Engineer: The site's most distinctive residue is a target arginine, on a loop beside a proline and an aspartate. The target is an SMI1/KNR4 family protein from Bacillaceae: MNIEFEYSFKPISIQDINAFENKYKCSLPQDYKQFLLVNNGGKTNKRRKFKTSDETKEGNIISSIMLFFPLIDNDGVDLEKKYQQYNLGKIIPKNFFPIGEDPRSNLICMSLDGSDKGSIYHCEMDYFDYLKEGCELEQQHIRLIATSFSKFLNSLYEPHS

The starting design is a 63-residue minibinder: MSKEERLERVKKKLQFLKDNNFGRDDILDAFEEYMLYSGFTFEELKNAFFEVYGDLKEIFKGV

Backbone model:
């Protein structure tokens, strides 16, 4: 992975990741785990823009991953809190795992299971308070970005390039 | 959700960016994306950003 970070959160170990996987009975893709060991979340220096797949009938979205969530952060947003809120709260599809957010607080999610395992999605939700209302996100607001985490990272480009 | 409620959520996001010292590029990314995808007018967004940041001069300098 050759993307520069402006900052990353406190480094974690493979034991931290294993503990998370055991606690939530989930299995993170190897390319994403390798990413977390190098950069426990954070903010990229330059390359952060992405375009959703052309296959969506609702048209493409061009956005950015403003923040990659750290595994666990006592004082801020992290993978654990987002997983508890959105996945265990049944707001996003059961196989989706939030990994970051865009400038409008929409989620970037990774599929952990099924035929689309490893795929990265944009979950557009800034126009409704899904957490307050406890409602499921509708399929028309879910757009494919990439078919793996590594492909997602490699597809990121600079704003205004 | 009403437009008023949606604008309050925008200001809440901006307050998060401000409290966590997110830089100019992040603030501009948010403004651009709200302009493109959220159905707000320029004046509505400008007023919401102004309410949180107070002075937009440095943020929009050179834009």
């Amino acid at each position: 992975m050759n993307i520069e970070f402006e900052y990353s959160f406190k480094p974690i170990s493979i034991q931290d990741i294993n503990a998370f996987e055991n606690k939530y009975k989930c299995s993170l893709p190897q390319d994403y785990k390798q990413f977390l060991l190098v950069n426990n979340g954070g903010k990229t220096n330059k390359r952060r823009k992405f375009k959703t797949s052309d296959e969506t009938k609702e048209g493409n979205i061009i956005s950015s991953i403003m923040l990659f969530f750290p595994l666990i952060d006592n004082d801020g947003v992290d993978l654990e809190k987002k997983y508890q809120q959105y996945n265990l709260g049944k707001i996003i599809p059961k196989n989706f795992f939030p990994i970051g957010e865009d400038p409008r607080s929409n989620l970037i999610c990774m599929s952990l299971d099924g035929s689309d395992k490893g795929s990265i999605y944009h979950c557009e939700m800034d126009y409704f308070d899904y957490l307050k209302e406890g409602c499921e996100l509708e399929q028309q607001h879910i757009r494919l970005i990439a078919t793996s985490f590594s492909k997602f990272l490699n597809s990121l480009y600079e704003p205004h390039s | 959700m009403s437009k008023e409620e949606r604008l309050e959520r925008v200001k809440k996001k901006l307050q998060f960016l401000k409290d966590n010292n997110f830089g100019r590029d992040d603030i501009l990314d948010a403004f651009e994306e709200y302009m493109l995808y959220s159905g707000f007018t320029f004046e509505e967004l400008k007023n919401a950003f102004f309410e949180v940041y107070g002075d937009l001069k440095e943020i929009f300098k050179g834009v």

Analyst: That is the target's Arg104, which faces the binder's second helix. All structures and binding effects here are computed, not measured.

Engineer: What happens with F22A, in a binder loop, and Y34F, in helix 2?

Analyst: Predicted affinity falls sharply. Phe22 rested against target Lys43 and Met66, and Tyr34 against Arg104. Losing a ring and a hydroxyl leaves no reliably placed complex, so neither can be blamed alone.

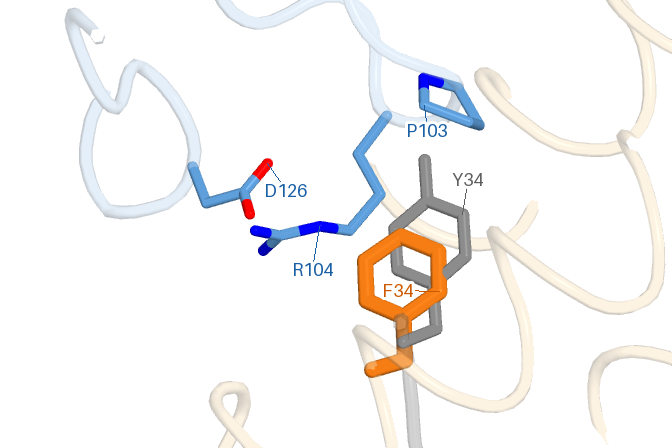
Y34F near target Pro103, Arg104 and Asp126, with the old side chain gray, the new orange and target residues blue. Throughout, dashed lines are the polar contacts of just the one model drawn; some don't hold up in repeat predictions, and the text doesn't count them.

Engineer: And R6S, in helix 1, with Y34A?

Analyst: This variant is predicted to bind far more weakly. Its pose is uncertain, but short side chains probably cannot replace Arg6 against target Tyr127 or Tyr34 against Arg104.

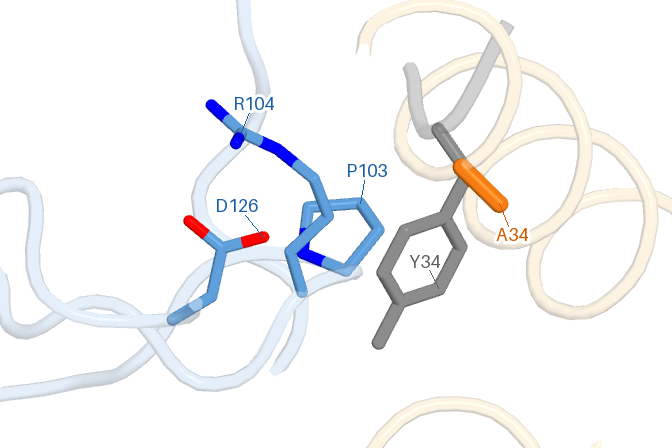
Y34A laid onto the earlier design's pose, near target Pro103, Arg104 and Asp126.

Engineer: What about K13H, in helix 1, with the loop replacement S38F?

Analyst: Predicted affinity decreases steeply, with no dependable pose. Lys13 paired with target Glu101 and hydrogen-bonded to Ser105 and the Asp102 backbone, while Ser38 bonded to Asp126. Histidine is shorter than lysine and mostly neutral, and phenylalanine has no hydroxyl.

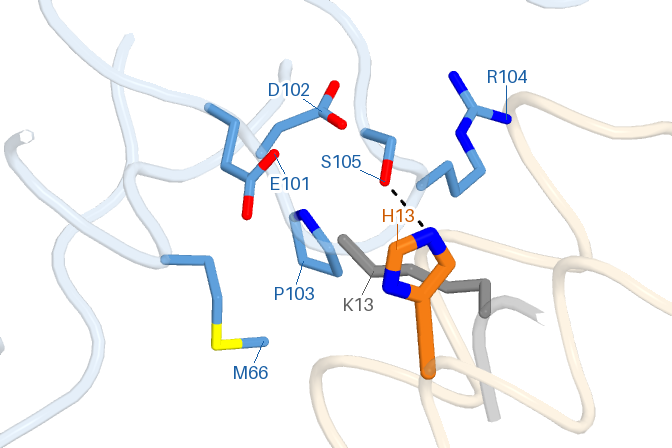
K13H near target Met66 and Glu101 through Ser105.

Engineer: How about A30V and E33Q, both in helix 2?

Analyst: Predicted affinity increases greatly, making this the best design so far. Val30 keeps alanine's contact with target Pro103 and adds Met66. Gln33 gives up the Lys49 salt bridge, still bonds to Ser63, and switches backbone partners from Ser64 to Ile62. It also removes a negative charge beside Asp102. Fuller packing and less repulsion may both help.

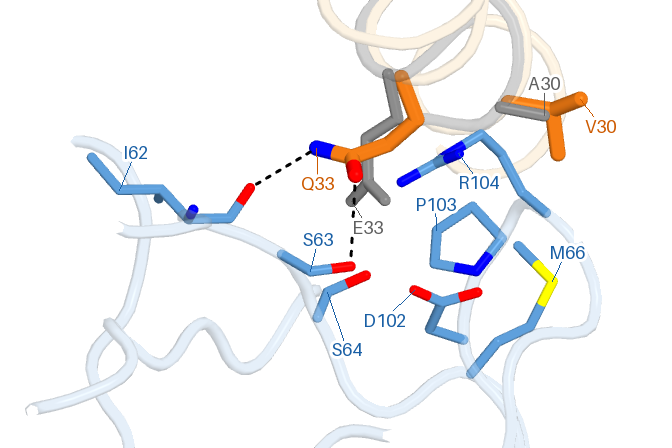
E33Q and A30V near target Ile62, Ser63, Ser64, Met66, Asp102, Pro103 and Arg104.

Engineer: Building on that, R9V in helix 1 and D26L in helix 2?

Analyst: The pair is predicted to bind much more weakly. Salt bridges from Arg9 to target Asp129 and from Asp26 to Lys43 vanish. Val9 finds no lasting partner, and Leu26's contact with Met66 apparently cannot compensate.

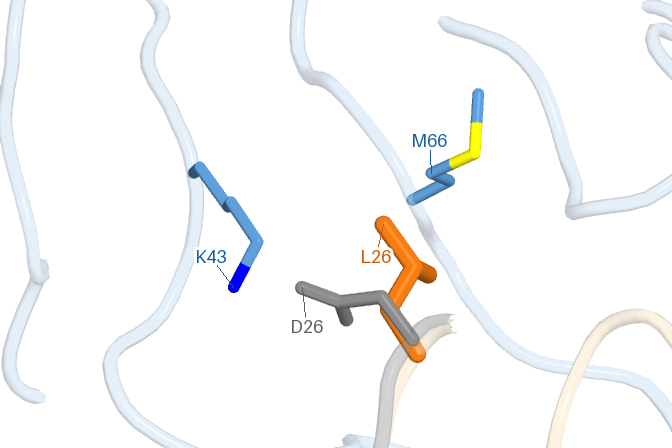
D26L near target Lys43 and Met66.

Engineer: And F22W with D26E?

Analyst: Predicted affinity is essentially unchanged, so neither is kept. Trp22 covers target Lys43 and Met66 as phenylalanine did. Glu26 retains the Lys43 bridge and adds packing, but approaches the target's like-charged Glu6, perhaps cancelling any gain.

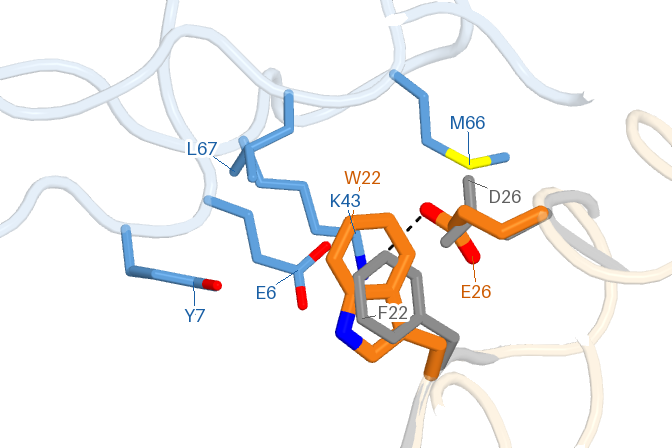
D26E and F22W near target Glu6, Tyr7, Lys43, Met66 and Leu67.

Engineer: What does F22Y do alongside Y34A?

Analyst: There is a large decrease in predicted affinity. Tyr22 gains a hydrogen bond to target Tyr7 but leaves Met66, and Ala34 only grazes Arg104. Lost packing at either position could be responsible.

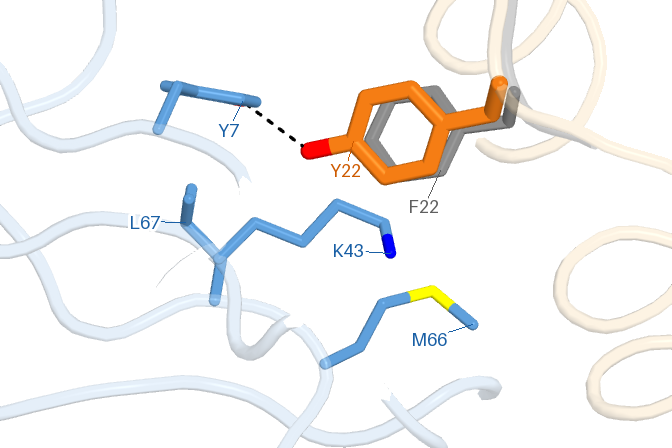
F22Y near target Tyr7, Lys43, Met66 and Leu67.

Engineer: And M1I, at the binder's N-terminus, with F22W?

Analyst: This variant is predicted to bind more tightly and becomes the best design so far. Ile1 stays on target Tyr127 and trades Phe128 for Asp129, while Trp22 keeps phenylalanine's partners. Binder Arg9 drops its Asp129 bridge, and it and Arg6 gain bonds to that target loop's backbone. The rearrangement may explain the gain, though neither replacement is isolated.

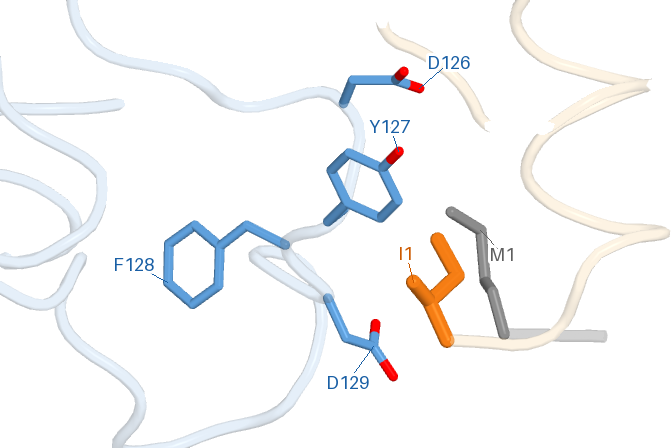
M1I near target Asp126, Tyr127, Phe128 and Asp129.

Engineer: From there, D29F and V30Y in helix 2?

Analyst: Predicted affinity drops heavily, and the binder cannot be placed with confidence. Asp29 paired with target Arg47 and bonded to Ser64, while Val30 sat against Met66 and Pro103. The rings remove that charge and may crowd the patch.

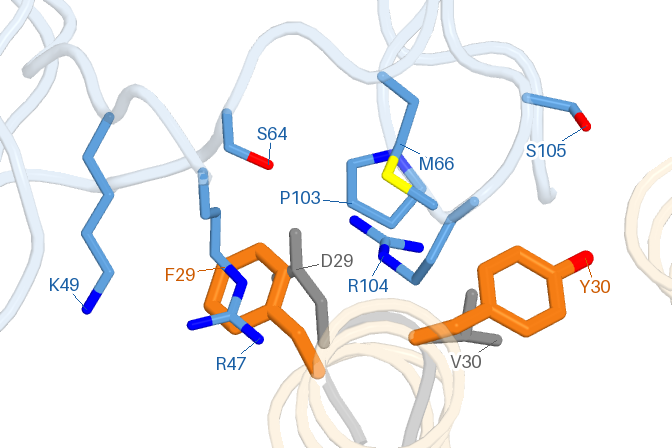
D29F and V30Y near target Arg47, Lys49, Ser64, Met66, Pro103, Arg104 and Ser105.

Engineer: What about R6H with Y37F, in helix 2?

Analyst: Predicted affinity decreases. His6 still bonds to target Asp126 but loses arginine's salt bridge and Tyr127 contact. Phe37 stays against Ile61 and Arg104, yet without a hydroxyl it cannot bond to the Ile62 backbone.

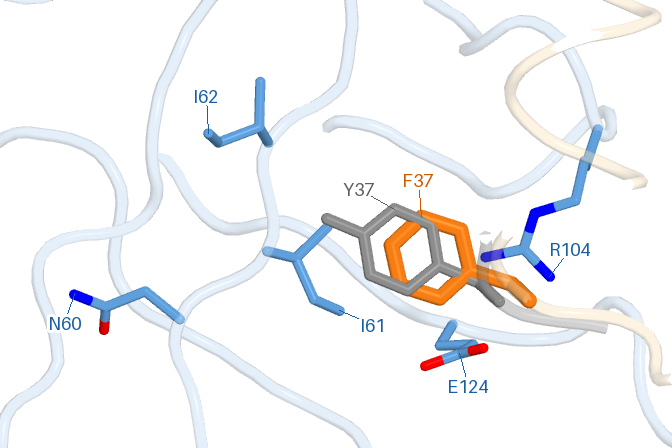
Y37F near target Asn60, Ile61, Ile62, Arg104 and Glu124.

Engineer: And I1M with V30M?

Analyst: The result is predicted to bind more weakly. Met1 shifts from target Asp129 back to Phe128, and binder Arg6 and Arg9 lose backbone bonds to that loop. Met30 leaves Met66 and scarcely reaches Pro103, suggesting that compact valine fits better.

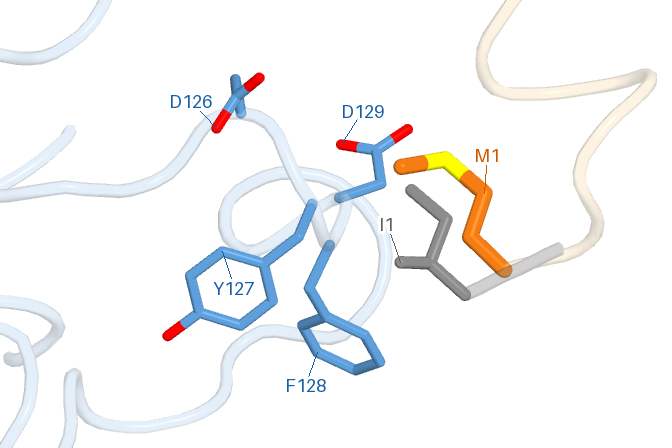
I1M near target Asp126, Tyr127, Phe128 and Asp129.

Engineer: How does Q33E fare with Y34N?

Analyst: Predicted affinity goes down. Glu33 regains the bridge to target Lys49 but puts a negative charge beside Asp102 again. Asn34 still touches Arg104, with less surface to offer than a ring. Binder Asp29 and Glu32 also lose their bridges to Arg47.

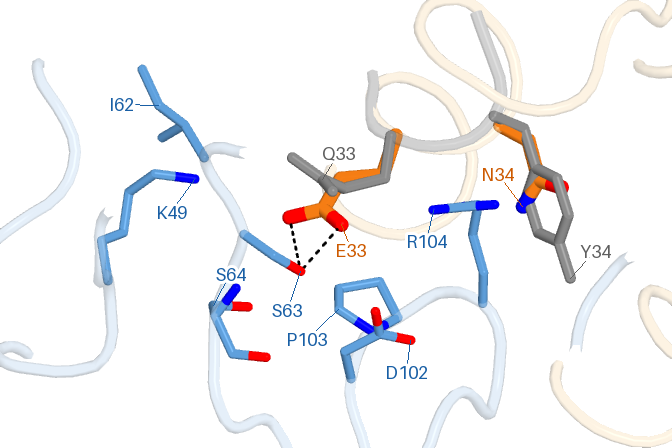
Q33E and Y34N near target Lys49, Ile62, Ser63, Ser64, Asp102, Pro103 and Arg104.

Engineer: And R9K with Y37P?

Analyst: This one is predicted to bind far more weakly. Arg9's branched tip bonded to the backbone of target Met125, Asp126 and Phe128, whereas lysine holds only Asp126. Pro37 loses tyrosine's hold on Ile61, Ile62 and Arg104 and may distort the helix.

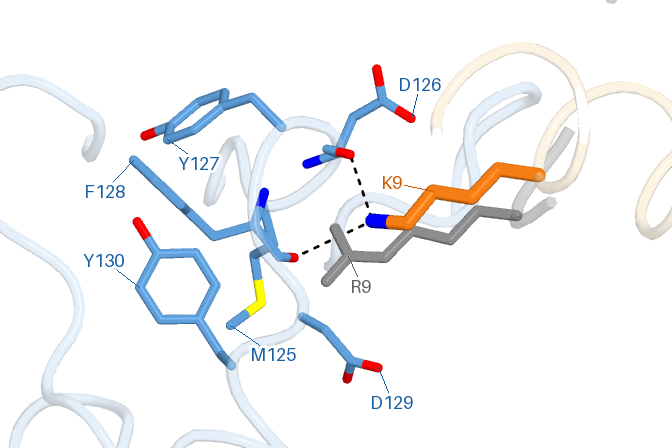
R9K near target Met125 through Tyr130.

Engineer: What about R9L with K13N?

Analyst: Predicted affinity decreases greatly. Leu9 leans on target Phe128 and Asp129 but cannot make arginine's hydrogen bonds. Asn13 bonds to the Pro103 backbone and forfeits the Glu101 bridge. This acidic region seems to prefer long, positive side chains.

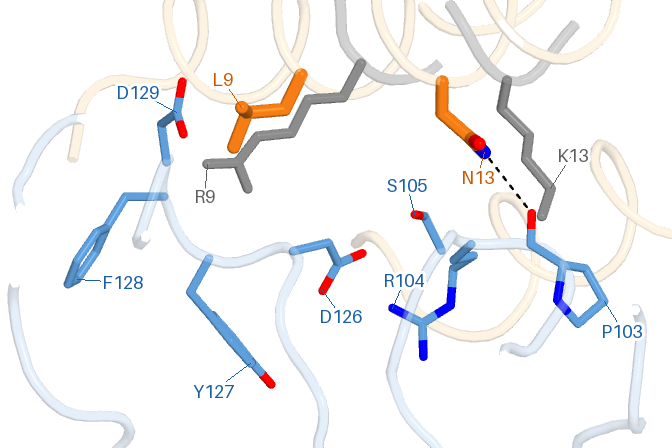
R9L and K13N near target Pro103 through Ser105 and Asp126 through Asp129.

Engineer: And W22Y with Q33E?

Analyst: Together they are predicted to bind more weakly. Tyr22 keeps target Lys43 and Met66, so its contacts explain little. Glu33 loses the Ile62 backbone bond and sits near Asp102, this time without a Lys49 bridge, making it the likelier cause.

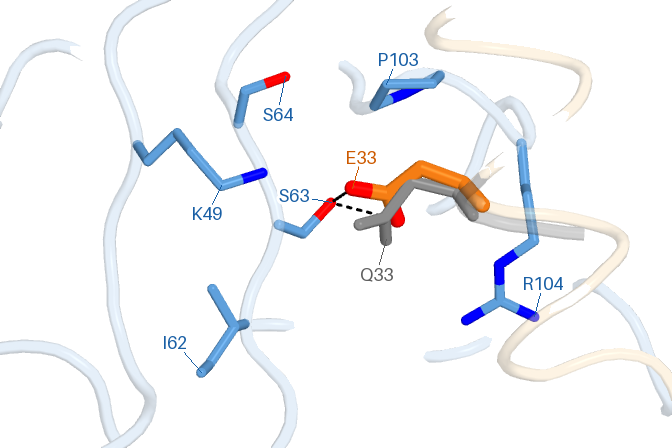
Q33E near target Lys49, Ile62, Ser63, Ser64, Pro103 and Arg104.

Engineer: What happens with E32P, in helix 2, and Y37L?

Analyst: The decrease in predicted affinity is large, and no trustworthy pose emerges. Proline removes Glu32's bridge to target Arg47 and probably disrupts the helix. Leucine lacks the ring and hydroxyl that Tyr37 set against Ile61, Ile62 and Arg104.

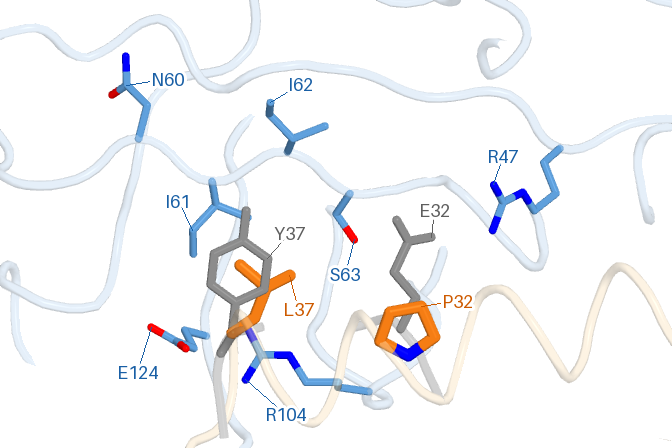
Y37L and E32P laid onto the earlier design's pose, near target Arg47, Asn60 through Ser63, Arg104 and Glu124.

Engineer: And R6K with E32K?

Analyst: Predicted affinity decreases, and neither lysine finds a stable partner. Lys6 keeps the charge but loses target Asp126 and Tyr127, suggesting that arginine's shape matters. Lys32 puts a positive charge where glutamate paired with Arg47.

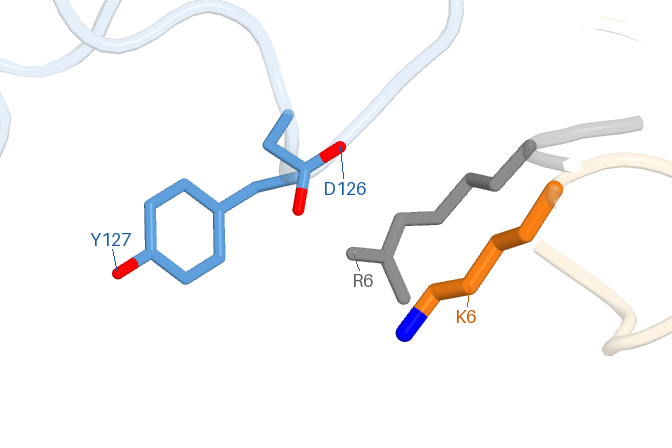
R6K near target Asp126 and Tyr127.

Engineer: Which design is best overall?

Analyst: The one carrying M1I, F22W, A30V and E33Q, predicted to bind far more tightly than the start, with a confidently modelled interface: ISKEERLERVKKKLQFLKDNNWGRDDILDVFEQYMLYSGFTFEELKNAFFEVYGDLKEIFKGV

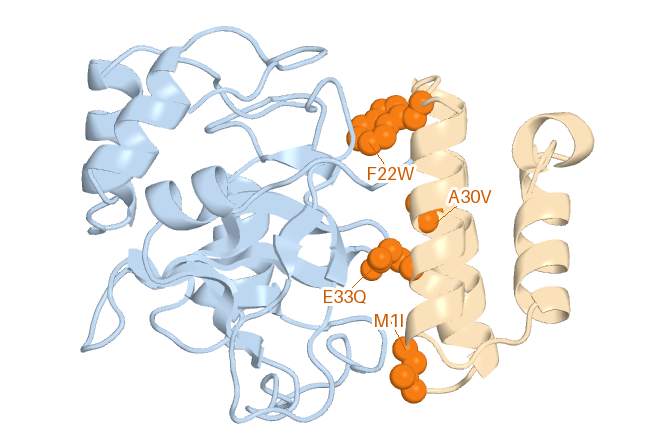
The final complex, with the target pale blue, the binder pale orange and side chains that differ from the start as orange spheres.

Engineer: So what does this target want from a binder?

Analyst: Replacements came in pairs, so single preferences are inferences. Along the target's Met125 to Tyr130 loop, the predictions favor binder Ile1 for packing and Arg6 and Arg9 for hydrogen bonds, with Lys13 facing target Glu101. They favor acidic binder residues at 26, 29 and 32, opposite target Lys43 and Arg47, and a ring such as Trp22 over Lys43 and Met66. Around target Pro103 and Arg104, they favor the binder's compact Val30, neutral Gln33, and Tyr34 and Tyr37, the latter also bonding to the Ile62 backbone. They disfavor a negative charge beside target Asp102 and, in the binder, bulk at 30, prolines in helix 2, and trimming the long basic or aromatic side chains.